The target is a DUF3343 domain-containing protein from Enterococcus.

Target sequence: MQKSLLTFANTHFAIKAETVLEAAGIVVAPMPLPVKLGGNLCGICLRISAAETVVAVERLKAAAAPPADVYQIVETAGGKEYVPWSS

Starting binder sequence: NFLLRLRAKKKAAEAAAAGGGPLSPEEIELLDMLIEFFSEAEDEYPQYVAMLEAARKNPSAEALEKFYSFLANL

Predicted complex (target, then binder):
Amino acid sequence: MQKSLLTFANTHFAIKAETVLEAAGIVVAPMPLPVKLGGNLCGICLRISAAETVVAVERLKAAAAPPADVYQIVETAGGKEYVPWSS
Amino acid sequence: NFLLRLRAKKKAAEAAAAGGGPLSPEEIELLDMLIEFFSEAEDEYPQYVAMLEAARKNPSAEALEKFYSFLANL
Repeated sequence: MQKSLLTFANTHFAIKAETVLEAAGIVVAPMPLPVKLGGNLCGICLRISAAETVVAVERLKAAAAPPADVYQIVETAGGKEYVPWSS
Repeated sequence: NFLLRLRAKKKAAEAAAAGGGPLSPEEIELLDMLIEFFSEAEDEYPQYVAMLEAARKNPSAEALEKFYSFLANL
């Protein structure tokens, strides 16, 4: 199954987003912001199933915890690539 | 809620670190949670996964010093 990555402006948004999505029954995997996307020690992202991305973004906007960016995760022979997701 | 529990565990482990000897239960839980978190992006941050796993496996004074330095920057 394909995955999407939700990025957040700060830890407060990421924590709230995790709570909101879990309450909606969406499985989330917290992870650091990838270096490829400008990450270092401090960034937090949530990885979700690509099939849930539209619902997840809608729920987060409604809860005032919108992601800063949304990416599709693409697995390649050279590793993971992060492609901007269009709404 | 993993991220909320992670933040609470970091605080608890730092408070418990004053004891000598083997890892406290709080330190063990924190290490396991951080390994899980960084392992989701291991291809991006292999150095942190390696450091955390080393401290978990062999909590020498040097390994724990690296771990607590890492925590201070988190």

All structures and outcomes here are computed predictions, and none has been confirmed by experiment.

## Variant 1: position 40

The first substitution in the binder is glutamate 40 to asparagine. In the starting design, the initial reference, this helix 2 residue rests against target Met31 and forms a salt bridge with target Arg47. Predicted affinity increases, and the variant becomes the reference. The asparagine keeps the Met31 contact, hydrogen-bonds to the backbone of target Pro30 and engages Arg47 through its own backbone. A short amide probably fits this strand better than a longer, charged side chain.

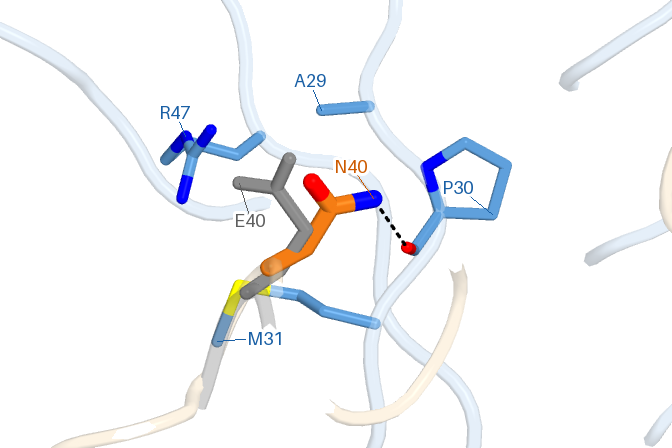
Glutamate 40 to asparagine, with the old side chain gray, the new one orange, and target Ala29, Pro30, Met31 and Arg47 blue. Only one of the repeated predictions is pictured each time, with dashes for its possible hydrogen bonds; the text follows the consensus of the predictions, so the two can differ.

## Variant 2: position 45

Tyrosine 45 to valine alters a binder loop residue that lies against target Pro32 and Val35 and hydrogen-bonds to the target backbone at Leu33 and Asn40. The result is a large predicted loss, so tyrosine stays. Valine reaches only Pro32, apparently lacking both the length and the hydroxyl needed to engage the adjoining target loop.

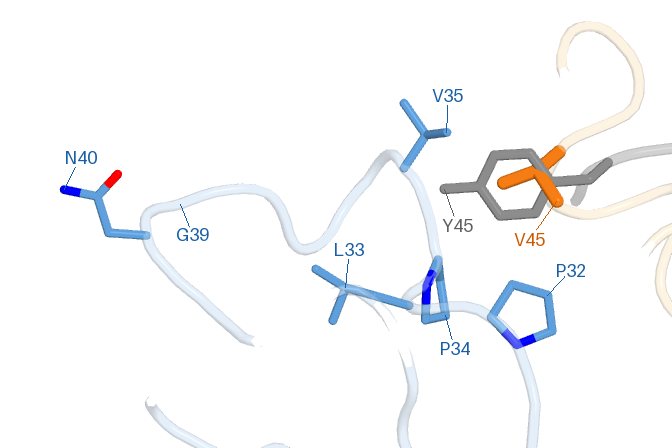
Tyrosine 45 to valine beside target Pro32, Leu33, Val35 and Asn40.

## Variant 3: position 4

In binder helix 1, leucine 4 to arginine replaces a side chain that touches target Ile15. Predicted binding is sharply reduced, and the reference stands. Arginine trades that nonpolar contact for a hydrogen bond to target Thr19, while binder Tyr45 loses its bond to the backbone of target Asn40. In this sequence context, the new polar contacts seem not to repay the losses.

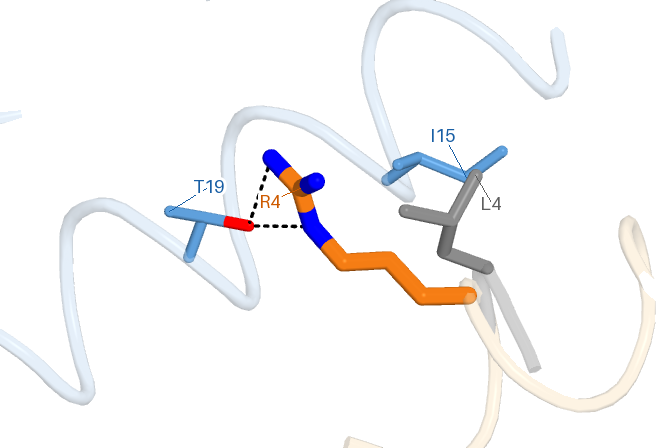
Leucine 4 to arginine near target Ile15 and Thr19.

## Variant 4: positions 2 and 37

This variant combines phenylalanine 2 to valine with phenylalanine 37 to leucine. Binder Phe2 touches target Pro30 and bonds through its backbone to target Glu18; Phe37 covers the target's Pro30, Met31, Pro32 and Ile44. Predicted affinity decreases, and the pair is set aside. Val2 retains both partners, and Leu37 keeps all but Ile44. This variant alone cannot show which substitution is responsible.

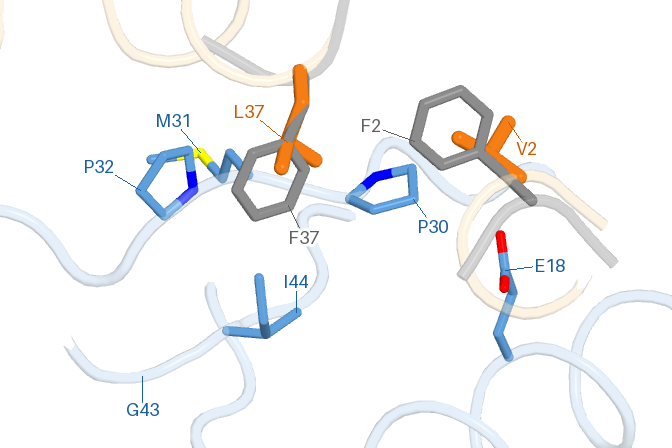
Phenylalanine 2 to valine and phenylalanine 37 to leucine, with target Glu18, Pro30, Met31, Pro32 and Ile44.

## Variant 5: position 37

Phenylalanine 37 to leucine now comes alone, removing the ring that spans target Pro30 to Pro32 and Ile44. It is predicted to be advantageous and joins Asn40 in the reference. Leucine still covers Pro30 to Pro32, binder Phe70 takes over the Ile44 contact, and the backbone of binder Asn73 bonds to target Thr11. The smaller side chain may let the binder's C-terminal end settle closer. By comparison, Val2 is the likely liability in variant 4.

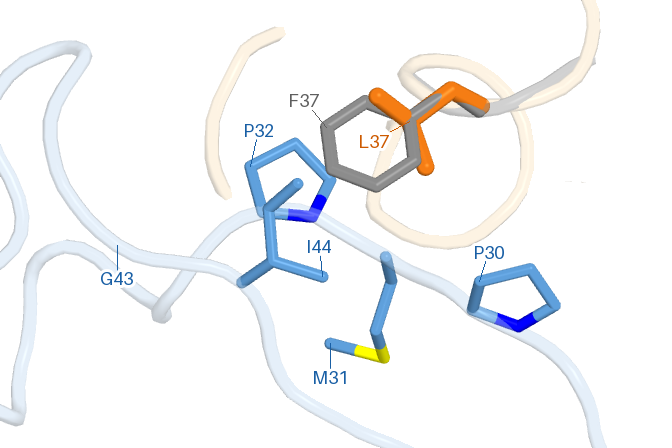
Phenylalanine 37 to leucine against target Pro30, Met31, Pro32 and Ile44.

## Variant 6: positions 67 and 70

Binder helix 4 receives phenylalanine 67 to tyrosine and phenylalanine 70 to methionine. Phe67 only grazes target Leu41, whereas Phe70 sits against target Leu41 and Ile44. The pair brings a predicted loss and is dropped. Tyr67 has no lasting target contact, and Met70 keeps only Leu41. A flexible chain may cover this patch less well than a ring, though the added hydroxyl at position 67 could also matter.

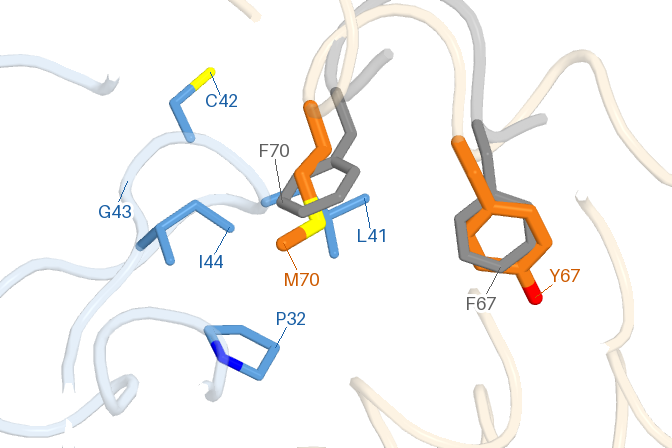
Phenylalanine 67 to tyrosine and phenylalanine 70 to methionine near target Pro32, Leu41 and Ile44.

## Variant 7: position 4

Leucine 4 to phenylalanine enlarges the side chain resting on target Ile15. It is predicted to be tolerated, with no clear change, and the reference keeps leucine. The ring finds only the same partner, so its extra bulk appears to add nothing.

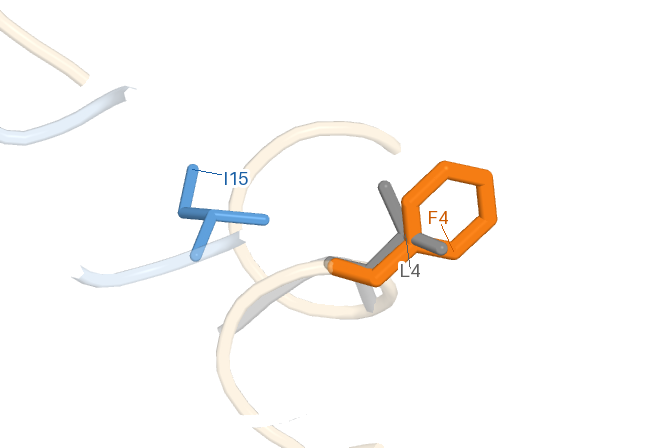
Leucine 4 to phenylalanine beside target Ile15.

## Variant 8: positions 1 and 40

Asparagine 1 to serine accompanies asparagine 40 to glutamate. Binder Asn1 hydrogen-bonds to target Thr19 and Glu22, and binder Asn40 engages target Pro30, Met31 and Arg47. Predicted affinity decreases steeply, and neither is kept. Ser1 bonds through its backbone to target Glu18 and Glu22 but loses Thr19. Glu40 recovers the Arg47 salt bridge at the expense of the Pro30 hydrogen bond. Variant 1 suggests that this reversal contributes, but the serine's share is unknown.

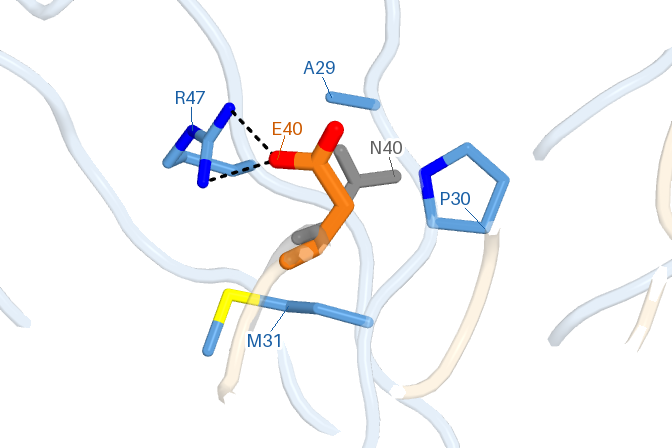
Asparagine 40 to glutamate with target Pro30, Met31 and Arg47.

## Variant 9: positions 37 and 67

Leucine 37 to lysine is paired with phenylalanine 67 to tyrosine. The leucine covers target Pro30 to Pro32, and the phenylalanine brushes target Leu41. The combination is predicted to be severely damaging, leaving the reference in place. Lys37 retains only Pro30, Tyr67 has no stable partner, and the binder shifts on the target. A charge on this nonpolar surface is a plausible cause, although lysine is not tested alone.

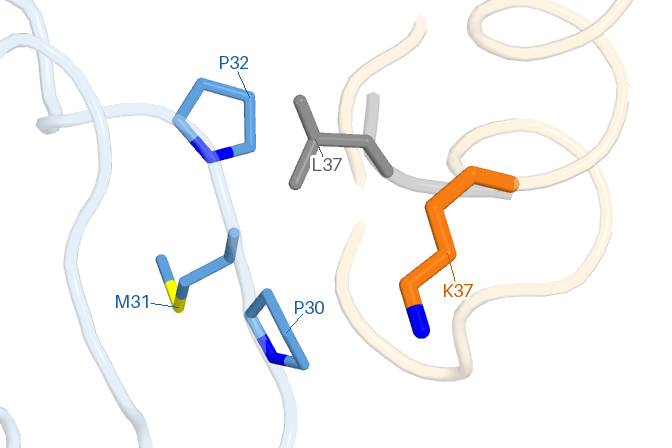
Leucine 37 to lysine beside target Pro30, Met31 and Pro32.

## Variant 10: position 44

Glutamate 44 to arginine reverses a charge in a binder loop. The glutamate lies against target Pro34 and hydrogen-bonds to the target's Val35 backbone and Tyr82. A large predicted loss follows, and glutamate is retained. Arginine merely skims target Lys80, and binder Asn40 loses its hold on the target as well. The site probably needs a hydrogen-bond acceptor, which the arginine side chain cannot supply, and nearby target lysines may repel it.

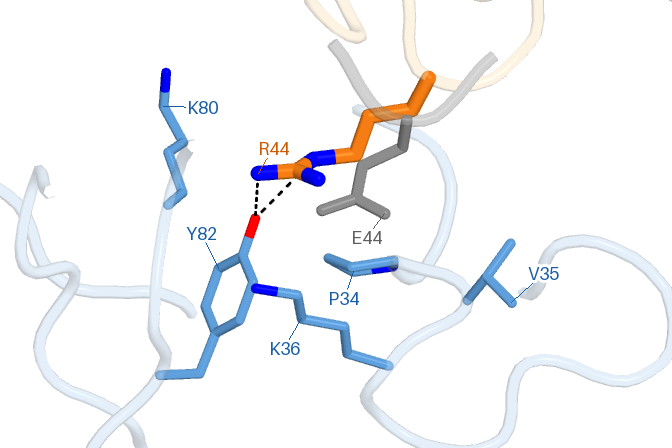
Glutamate 44 to arginine among target Pro34, Val35, Lys36, Lys80 and Tyr82.

## Variant 11: position 48

In binder helix 3, tyrosine 48 to arginine replaces a ring that leans on target Leu41. Predicted binding is greatly reduced, so the substitution is discarded. Arginine bonds to the backbone of target Asn40 instead, while binder Phe38 loses target Leu41 and binder Phe70 loses target Ile44. An added hydrogen bond seems poor compensation for loosening this hydrophobic cluster.

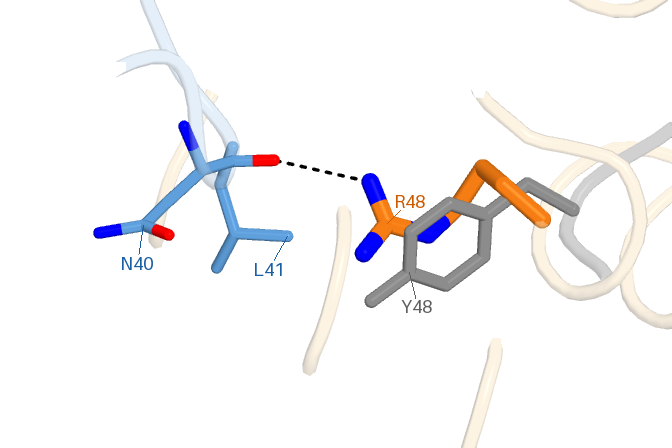
Tyrosine 48 to arginine beside target Asn40 and Leu41.

## Variant 12: positions 1 and 40

Here the substitutions are asparagine 1 to histidine and asparagine 40 to alanine. The first asparagine bonds to target Thr19 and Glu22, and the second meets target Pro30, Met31 and Arg47. Predicted affinity decreases, and both asparagines stay. His1 touches Thr19 and bonds to Glu22. Ala40 preserves the Met31 and Arg47 contacts, but its methyl group cannot bond to the Pro30 backbone. That missing bond may explain the result, though histidine could contribute.

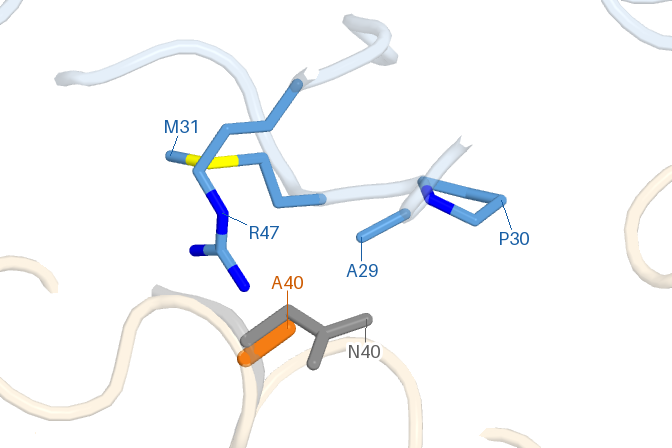
Asparagine 40 to alanine with target Pro30, Met31 and Arg47.

## Variant 13: position 37

Leucine 37 to glutamine puts an amide where the binder covers target Pro30, Met31 and Pro32. This is predicted to be strongly damaging, and leucine remains. Glutamine gives up the packing and bonds to the Pro30 backbone, binder Asn40 loses its own bond there, and the binder moves. The two positions appear to divide the work, with 37 supplying nonpolar surface and 40 the hydrogen bond.

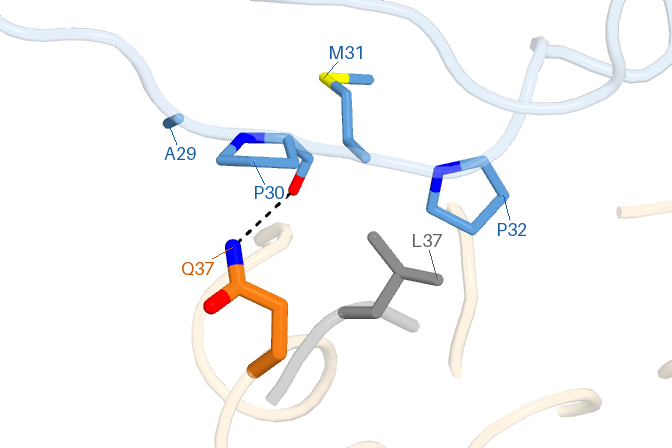
Leucine 37 to glutamine along target Ala29, Pro30, Met31 and Pro32.

## Variant 14: positions 2 and 70

Phenylalanine 2 to glutamate comes with phenylalanine 70 to tryptophan. Binder Phe2 contacts target Glu18 and Pro30, and binder Phe70 contacts target Leu41 and Ile44. The predicted loss is large, and the reference holds. The binder cannot be placed reliably, so no contacts explain the result. Repulsion from Glu18 and crowding by tryptophan are both conjectures.

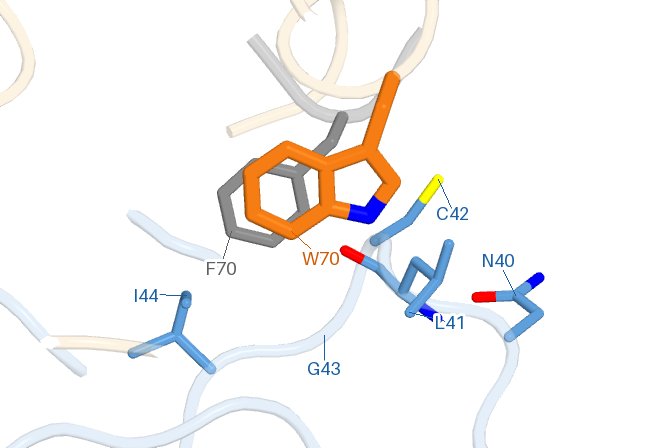
Phenylalanine 70 to tryptophan near target Leu41, Cys42 and Ile44.

## Variant 15: positions 4 and 48

Leucine 4 to arginine and tyrosine 48 to glutamate replace side chains that rest on target Ile15 and Leu41, respectively. Predicted binding is improved, and both enter the reference. Arg4 only brushes target Ile15, Glu18 and Thr19, while Glu48 maintains the Leu41 contact, presumably through its methylene groups. Binder Leu37 takes over target Ile44 from Phe70, and binder Glu44 exchanges its bond to target Tyr82 for one to the backbone of target Lys36.

Arg4 gives a large predicted loss in variant 3, so its effect seems to depend on context. Glu48 cannot take sole credit, since it is never tested alone and position 37 also differs between these variants.

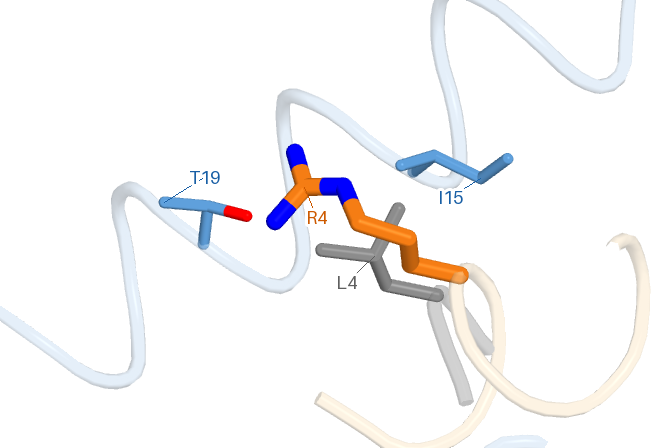
Leucine 4 to arginine alongside target Ile15 and Thr19.

## Variant 16: position 10

Lysine 10 to alanine shortens a residue of binder helix 1 that has no persistent target contact. Predicted affinity decreases, and lysine is kept. Alanine makes no steady contact either, yet binder Glu44 loses target Lys36, and binder Glu42 approaches both Lys80 and the like-charged Glu75 of the target. Local contacts offer no explanation, so the effect may be indirect.

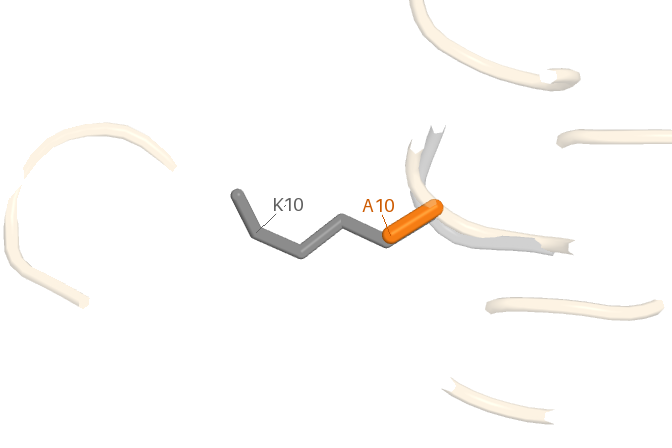
Lysine 10 to alanine, with no target residue close enough to be drawn.

## Variant 17: positions 7 and 74

Arginine 7 to phenylalanine is combined with leucine 74 to glutamate. Binder Arg7 lies against target Ile15, and Leu74 lightly touches target Leu41 and Cys42. Predicted binding is reduced, and neither is adopted. Phe7 reaches target Thr11 as well as Ile15, Glu74 has no steady partner, and binder Tyr45 loses Leu41. A charge near Leu41 may outweigh the added packing, but the two effects cannot be separated.

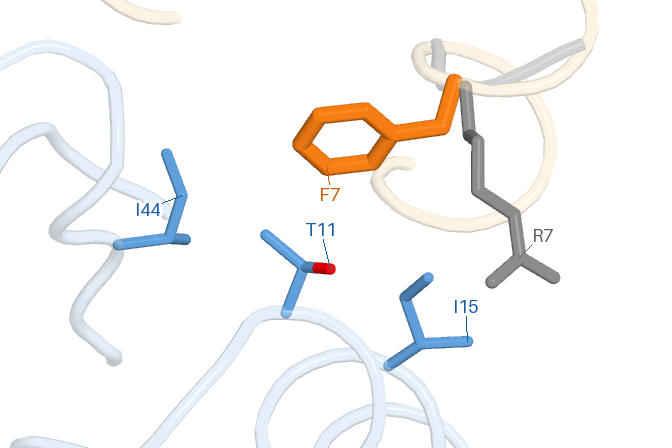
Arginine 7 to phenylalanine with target Thr11, Ile15 and Ile44.

## Variant 18: position 60

Serine 60 to aspartate changes a binder loop residue with no regular partner on the target. Predicted binding is essentially unchanged, and the reference keeps serine. Aspartate also stays out of the interface, which probably explains the indifference.

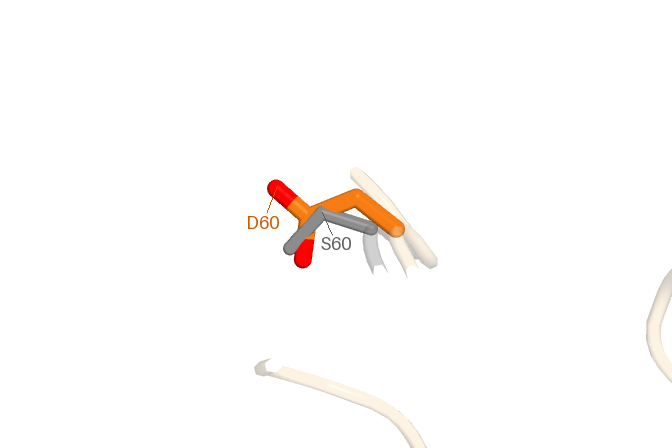
Serine 60 to aspartate, with no target residue near enough to show.

## What the target favors

The best design overall is variant 15, which shows a large predicted gain over the start. It carries leucine 4 to arginine, phenylalanine 37 to leucine, glutamate 40 to asparagine and tyrosine 48 to glutamate.

Final binder sequence: NFLRRLRAKKKAAEAAAAGGGPLSPEEIELLDMLIELFSNAEDEYPQEVAMLEAARKNPSAEALEKFYSFLANL

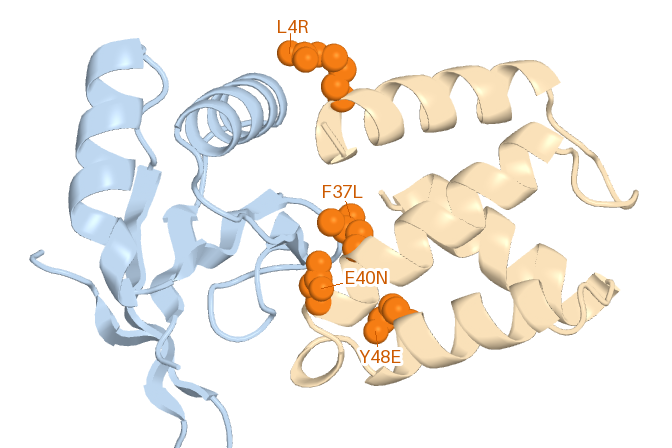
The final complex, with the target pale blue, the binder pale orange and side chains that differ from the start as orange spheres.

The predictions favor nonpolar cover over target Pro30 to Pro32, Leu41 and Ile44, bordered by hydrogen bonds to the target backbone. In the binder, this means leucine at 37, a short amide at 40 to reach target Pro30, and a carboxylate at 44 and tyrosine at 45 to engage the target loop from Leu33 to Lys36. Binder Phe38, Phe70 and residue 48 surround target Leu41, with either tyrosine or, alongside Arg4, glutamate serving at 48. Binder Asn1, Phe2 and Leu3 hold target Glu18 and its surroundings, although Leu3, like Phe38, is never varied.

The predictions disfavor polar or charged side chains at binder position 37, arginine at 44 or 48, and valine in place of the rings at 2 and 45. Position 4 depends on its context. Above all, they favor preserving nonpolar packing and bonds to the target backbone over trading them for an isolated salt bridge or hydrogen bond.